Student: The target is nicotinate ribosyltransferase, or possibly one domain of it: MSDQVFIGHDYFNAWYVDGALKESAKPDYLNIETLMTVFPDADVYWMDDDMYDELLNGDDYPVDLRDVPLDRMRKIQ

The starting binder is a nanobody: QVQLQESGGGLVQAGGSLRLSCAASGSTISTNIVTWYRQAPGKQREWVATMLITGATGYASSVEGRFTLSRDNAKNTVYLQMNSLKPEDTAVYYCNLHEDGKQYWGQGTQVTVSS

Here is the predicted structure of the unmutated complex.
């Protein structure tokens, strides 16, 4: 697992460093494609609409990456 | 034309501090991602720290708690405050700015930490 992990979705994205949430924001402010260019070695996951609704359904991204079910997401980098 | 100029490097004893600056022209620091990298002789360049356009910061584990990013939007400059320096921090430090799918690099500034 790299030091940095990004979680992408159409509405809100997240940046984790060493398993801790550092930022969550809309794609205009935290753009996954841009971050993949800046950090080609970071792990990047994509969350479909069903997972987004299940995980976040009105809640914020988890503070701890261990609470994100990465094994159920598509790894795109 | 986007240009980045790093400054503030030098020779310092272990345990000491330095503040690096990255001044930009032709682009705006506050609306772009700014990253510090470093490269020691014979080693690959490594990520040090990043400031997102939101102002959120992240650090490599080797520097977390010792290094701090900040920015001065009026001077169009990002700073890297480096405290509790170790000989392992010896490297050329590079500022990187990502704007519209393009990356821009400064020439680098040498940091040397003596034991």
């Amino acid at each position: 697992m790299s030091d940095q992990v990004f979680i992408g979705h159409d509405y809100f994205n997240a940046w984790y460093v060493d398993g801790a949430l550092k930022e969550s924001a809309k794609p205009d402010y935290l753009n996954i494609e841009t971050l993949m260019t800046v950090f080609p070695d970071a792990d990047v996951y994509w969350m479909d609409d069903d997972m987004y609704d299940e995980l976040l359904n009105g809640d914020d991204y988890p503070v701890d990456l261990r609470d994100v079910p990465l094994d159920r997401m598509r790894k795109i980098q | 034309q986007v240009q980045l100029q790093e400054s503030g490097g030098g020779l310092v004893q272990a345990g000491g501090s330095l503040r690096l600056s990255c001044a930009a022209s032709g682009s705006t620091i506050s609306t772009n991602i700014v990253t510090w990298y470093r490269q020691a002789p014979g080693k690959q360049r490594e990520w040090v720290a990043t400031m997102l356009i939101t102002g959120a910061t992240g650090y490599a584990s080797s520097v977390e708690g010792r290094f701090t990013l900040s920015r001065d939007n009026a001077k169009n400059t990002v700073y890297l405050q480096m405290n509790s320096l170790k000989p392992e921090d010896t490297a050329v430090y590079y500022c990187n700015l990502h704007e519209d799918g393009k990356q821009y690099w400064g020439q680098g500034t040498q940091v040397t930490v003596s034991s």

Where do they meet?

Tutor: The target's site combines strand residues such as Q4, W15, V17 and E23, helical T34, L35, T37 and V38, and loop residues including Y29, L30 and F39. The binder's CDR2 covers W15, E23 and Y29, while H98 in CDR3 meets the helix. In the framework, W47 rests against Q4, V17 and F39, and Y37 hydrogen-bonds to the backbone of V38. Numbering is sequential along each chain, with no antibody scheme. Every structure and binding outcome here comes from prediction, not measurement.

Student: What does the swap I53P do in CDR2?

Tutor: The predicted effect is negative. Isoleucine leans on the target's Y29, whereas proline finds no steady partner. New contacts with the target's helix appear elsewhere, but apparently do not compensate.

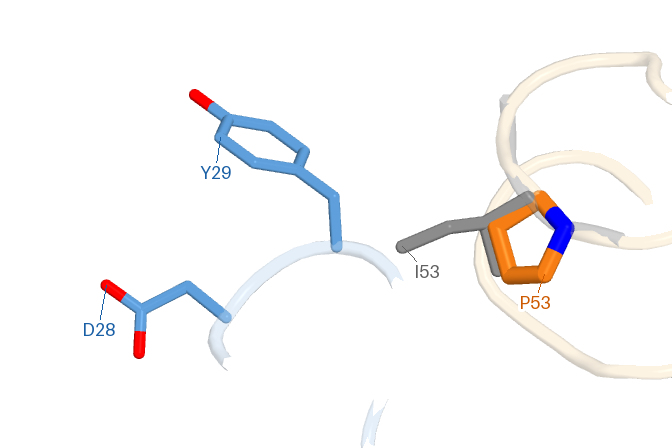
I53P near target D28 and Y29, with the old side chain gray, the new one orange and target residues blue. Only one of the repeated predictions is pictured each time, with dashes for its possible hydrogen bonds; the description keeps to bonds found in a majority of the models.

Student: And T35D, in CDR1?

Tutor: The modelled interaction gets much weaker. Threonine grazes the target's V38 and F39, and with aspartate the binder cannot be placed reliably. Burying a charge beside those hydrophobic residues is probably costly.

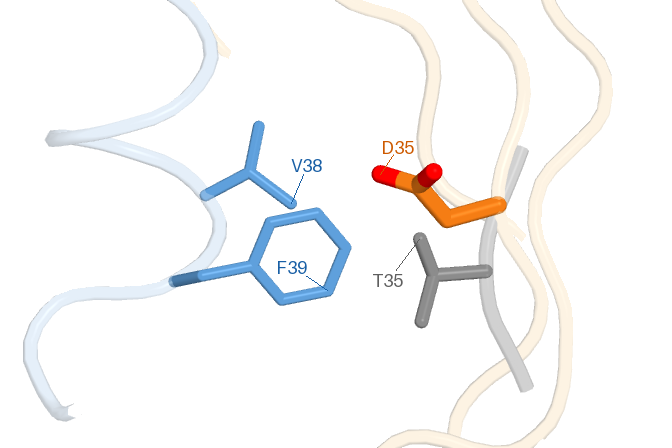
T35D beside target V38 and F39.

Student: What about G58L, in CDR2?

Tutor: This mutant underperforms badly in silico. Glycine lies just within reach of the target's W15 and V17, and leucine leaves the binding arrangement uncertain. There may be no room for a side chain.

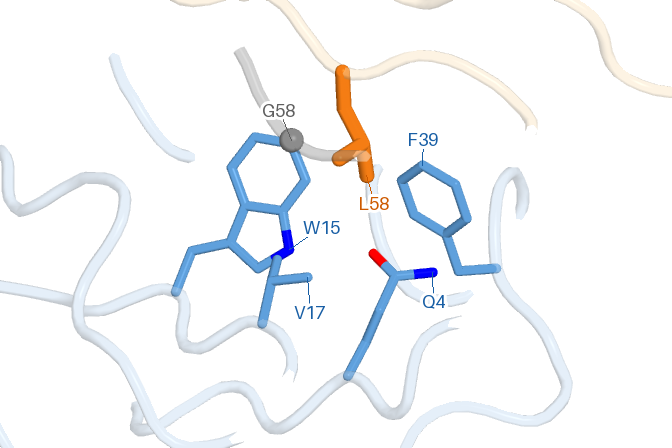
G58L with target Q4, W15, V17 and F39.

Student: How does I33V fare in CDR1?

Tutor: It is expected to be a stronger binder and becomes the baseline, the design that further swaps build on. Isoleucine brushes the target's T34, L35 and V38, and valine only T34. However, binder W47 now reaches target S2, and binder S61 forms a backbone hydrogen bond with it. Trimming one carbon may let the nanobody settle differently.

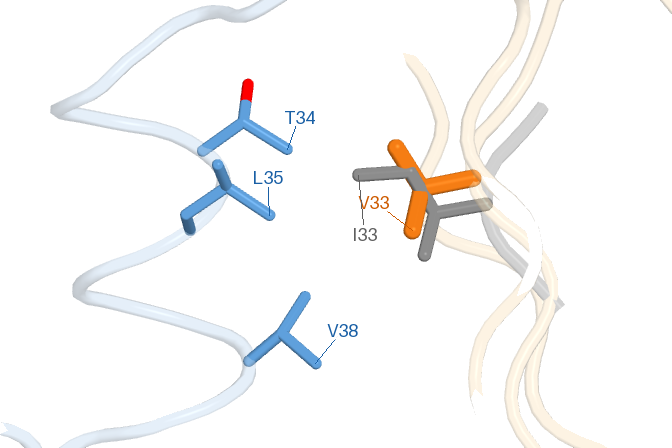
I33V facing target T34, L35 and V38.

Student: What happens with L52Y, in CDR2?

Tutor: The predicted effect is strongly negative. Leucine nestles among the target's W15, E23 and L30, while the mutant has no dependable fit. Tyrosine's long, rigid ring is probably too large for that space.

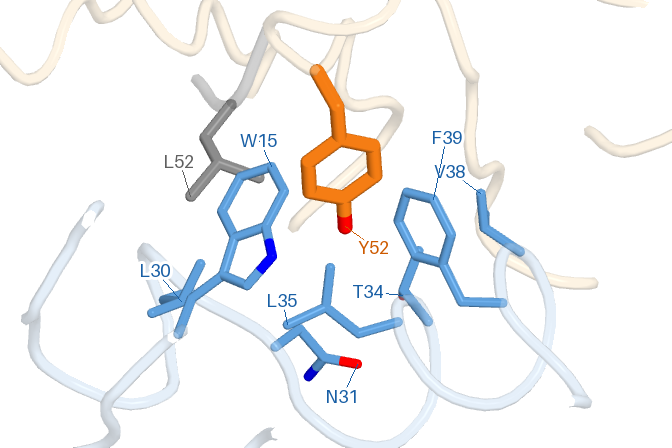
L52Y among target residues including W15, L30 and L35.

Student: And G58R?

Tutor: It is expected to be a far weaker binder. Glycine's light contact with target W15 and V17 gives way to an uncertain complex. Arginine brings both bulk and charge, and bulk alone could explain it, given leucine's result here.

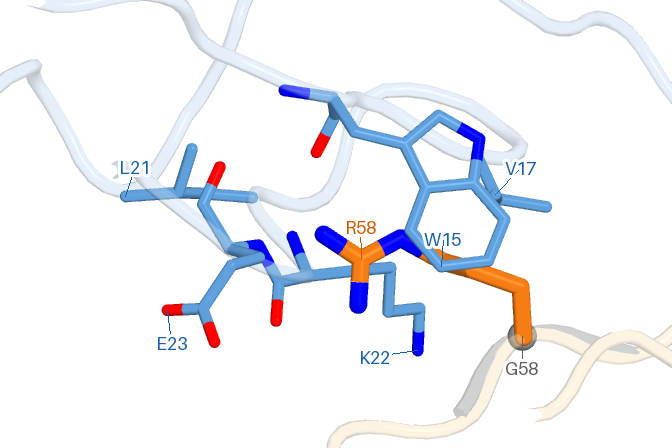
G58R laid onto the baseline's pose, near target W15, V17, K22 and E23.

Student: What does G58A do?

Tutor: The modelled interaction again gets much weaker. Even a methyl group near target W15 and V17 leaves no convincing placement. Either the approach is very tight, or the binder needs a backbone shape that glycine adopts most easily.

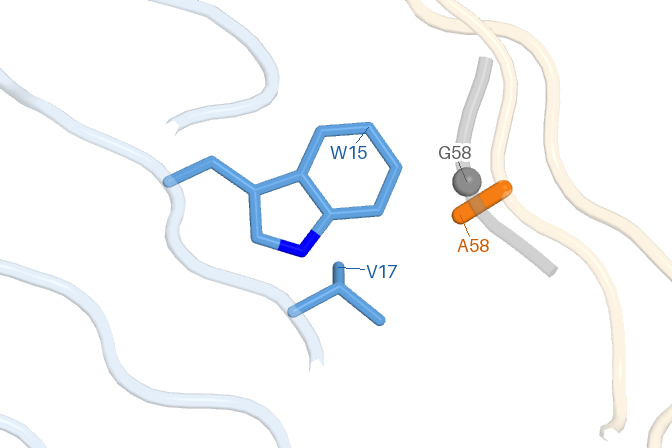
G58A next to target W15 and V17.

Student: How about V33H?

Tutor: That mutant underperforms the baseline by a wide margin in silico. Valine skims the target's T34, while histidine presses against L35. The contacts alone do not explain the drop, though a larger, polar ring may suit this spot poorly.

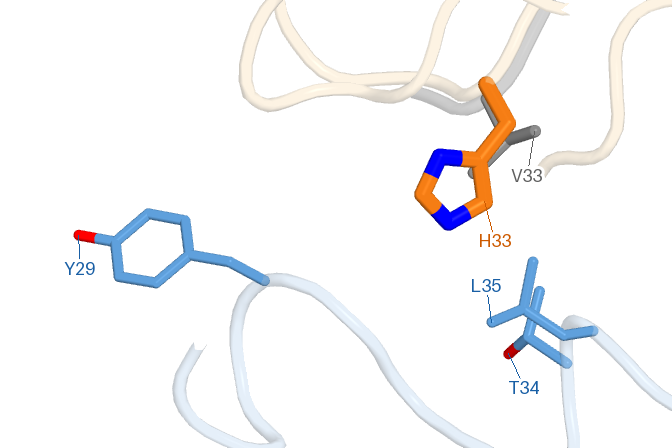
V33H with target Y29, T34 and L35.

Student: What comes of T54I, in CDR2?

Tutor: A large negative effect is predicted. Threonine hydrogen-bonds to the target's E23 and lies against both E23 and Y29. Isoleucine is similarly branched but has no hydroxyl, and no reliable complex emerges. Depriving the glutamate of a polar partner probably contributes.

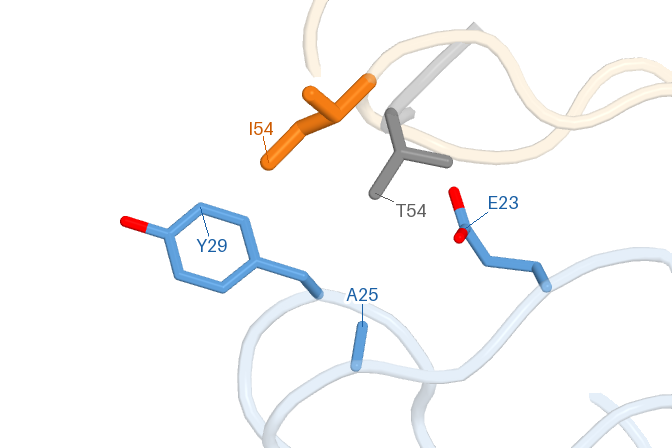
T54I laid onto the baseline's pose, near target E23, A25 and Y29.

Student: And Y59Q, further along CDR2?

Tutor: The predicted effect is neutral, so the baseline stays. Tyrosine has only glancing contact with target S2 and V17, and glutamine with V17. This side chain seems to contribute little.

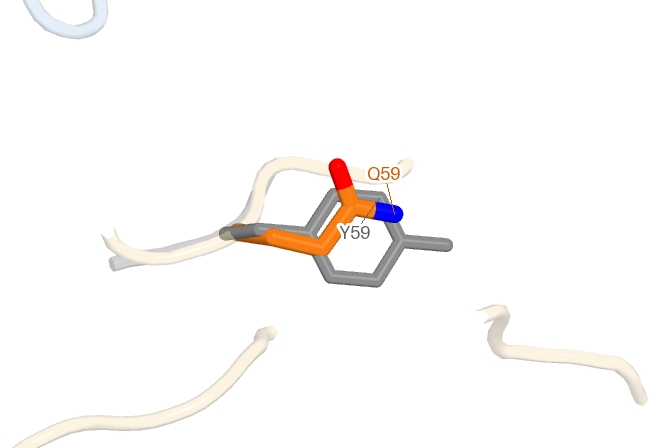
Y59Q, with no target residue close enough to draw.

Student: How does T54Y compare with the baseline?

Tutor: It is expected to be a weaker binder. Tyrosine keeps contact with target Y29 but loses the E23 hydrogen bond. The interface also shifts: binder L52, I53 and H98 lose their contacts with E23, Y29 and T34 respectively, while gains include a hydrogen bond from binder S61 to target D18. That rearrangement may be why tyrosine costs less than isoleucine.

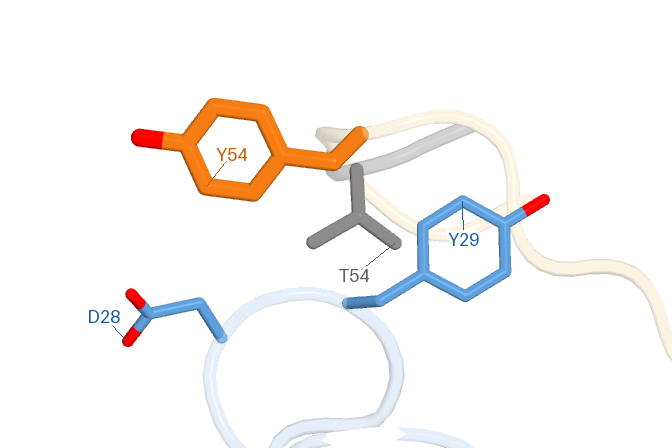
T54Y near target D28 and Y29, with the old binder laid onto the new pose.

Student: What about L52V?

Tutor: It outperforms the baseline in silico and is carried forward alongside I33V. Valine keeps leucine's contacts with target W15 and L30 but drops the one with E23. A shorter hydrophobic side chain may fill the space without crowding the charged glutamate.

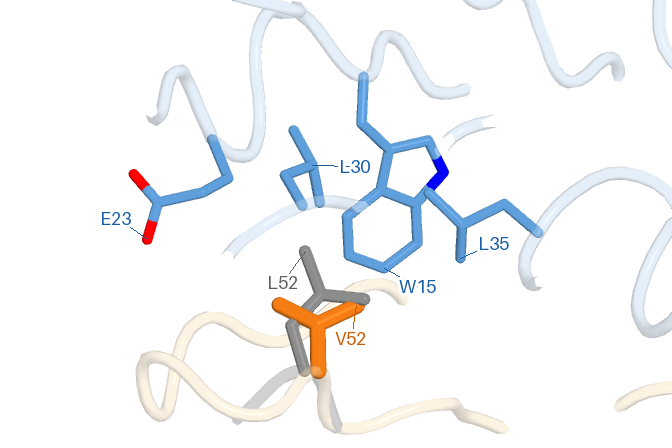
L52V among target W15, E23, L30 and L35.

Student: And Q103H, in CDR3?

Tutor: The modelled interaction is about unchanged, and the swap is not kept. Glutamine hardly reaches the target's T37, whereas histidine hydrogen-bonds to its backbone and sits against T37 and V38. Why the added contacts bring no benefit is unclear.

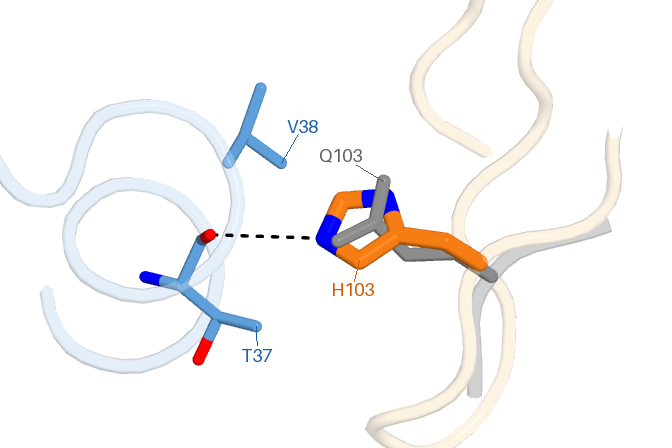
Q103H beside target T37 and V38.

Student: What does G58H give?

Tutor: A much weaker binder is expected. In this baseline, glycine lightly meets target W15 and K22, and histidine leaves the docking unresolved. Small, hydrophobic, charged and aromatic replacements all behave alike, which suggests a need for glycine itself.

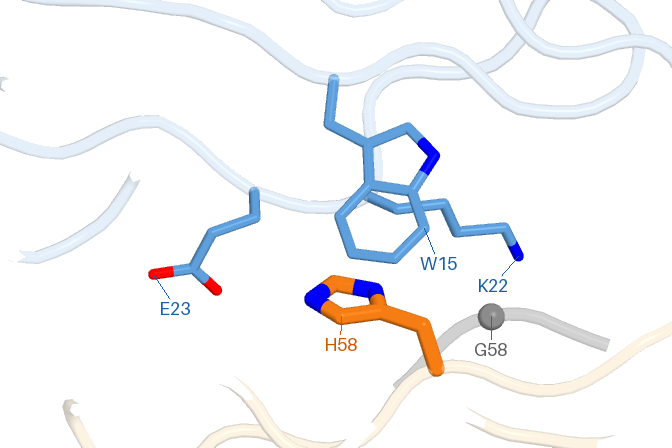
G58H near target W15, K22 and E23.

Student: How does A56W do in CDR2?

Tutor: It underperforms severely in silico. Alanine tucks against the target's E23, but with tryptophan there is no trustworthy binding mode. The large indole probably keeps the loop from lying close to the target's strands.

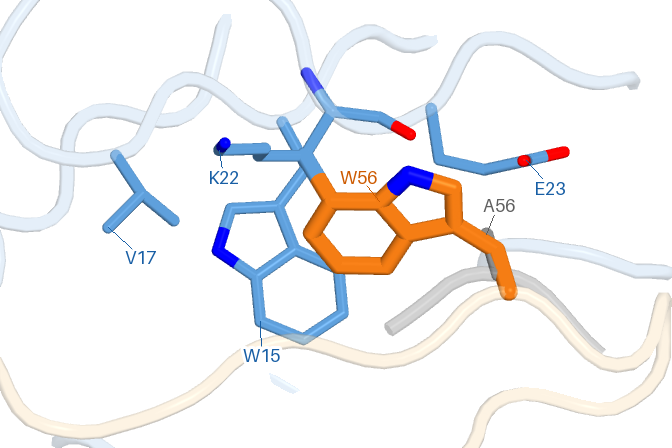
A56W with target W15, V17, K22 and E23.

Student: What about H98I, in CDR3?

Tutor: The predicted effect is positive, and this mutant becomes the baseline. Histidine contacts target T34, T37 and V38, and isoleucine retains the first two. Binder T35 now meets V38, and binder V33 and V52 both reach target L35, although binder T50 loses F39. Replacing the ring with an aliphatic group may let the helix sit more snugly against the other loops.

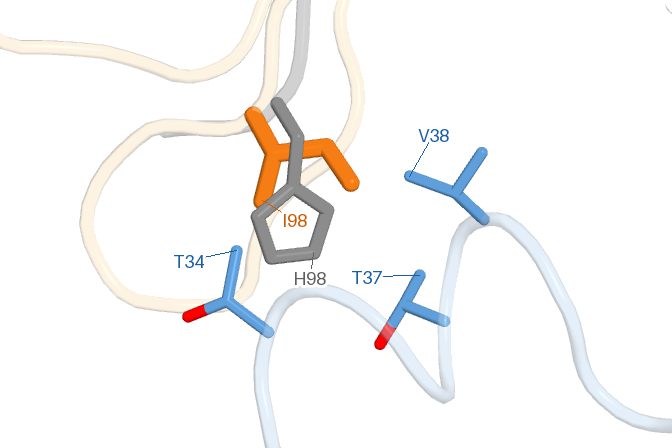
H98I facing target T34, T37 and V38.

Student: And V52A?

Tutor: The modelled interaction gets far weaker. Valine bridges the target's W15, L30 and L35, and with alanine the binder's position becomes uncertain. A lone methyl is probably too short to span that hydrophobic cluster.

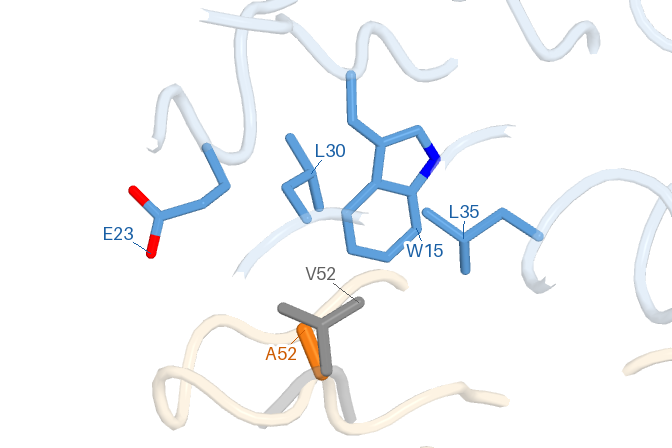
V52A laid onto the baseline's pose, near target W15, E23, L30 and L35.

Student: Which design comes out best overall?

Tutor: I33V/L52V/H98I, which has a confidently modelled interface and is expected to be a much stronger binder than the start: QVQLQESGGGLVQAGGSLRLSCAASGSTISTNVVTWYRQAPGKQREWVATMVITGATGYASSVEGRFTLSRDNAKNTVYLQMNSLKPEDTAVYYCNLIEDGKQYWGQGTQVTVSS

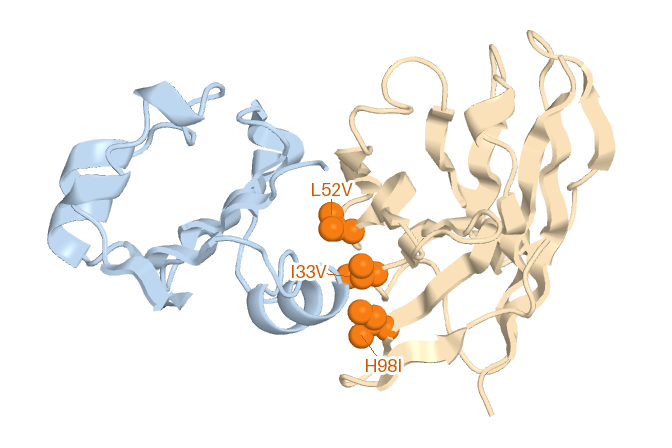
The final complex, with the target pale blue, the binder pale orange and the I33V/L52V/H98I side chains as orange spheres.

Student: So what does this target want from a binder?

Tutor: The predictions favor compact hydrophobic side chains: valine at binder position 52 against target W15, L30 and L35, with valine at 33 and isoleucine at 98 along the helix. They also favor keeping binder I53 against Y29, T54 with its hydrogen bond to E23, a small residue at 56 and glycine at 58. The framework contributes in the model too, through W47 against S2, Q4, V17 and F39, the S61 hydrogen bond to S2, and a salt bridge from E64 to target K22, though no swap tests these.

They disfavor any side chain at binder position 58, rings at 33, 52, 54 or 56, proline at 53, aspartate at 35, and shrinking 52 to alanine. Close fit appears to matter more here than extra bulk or extra contacts.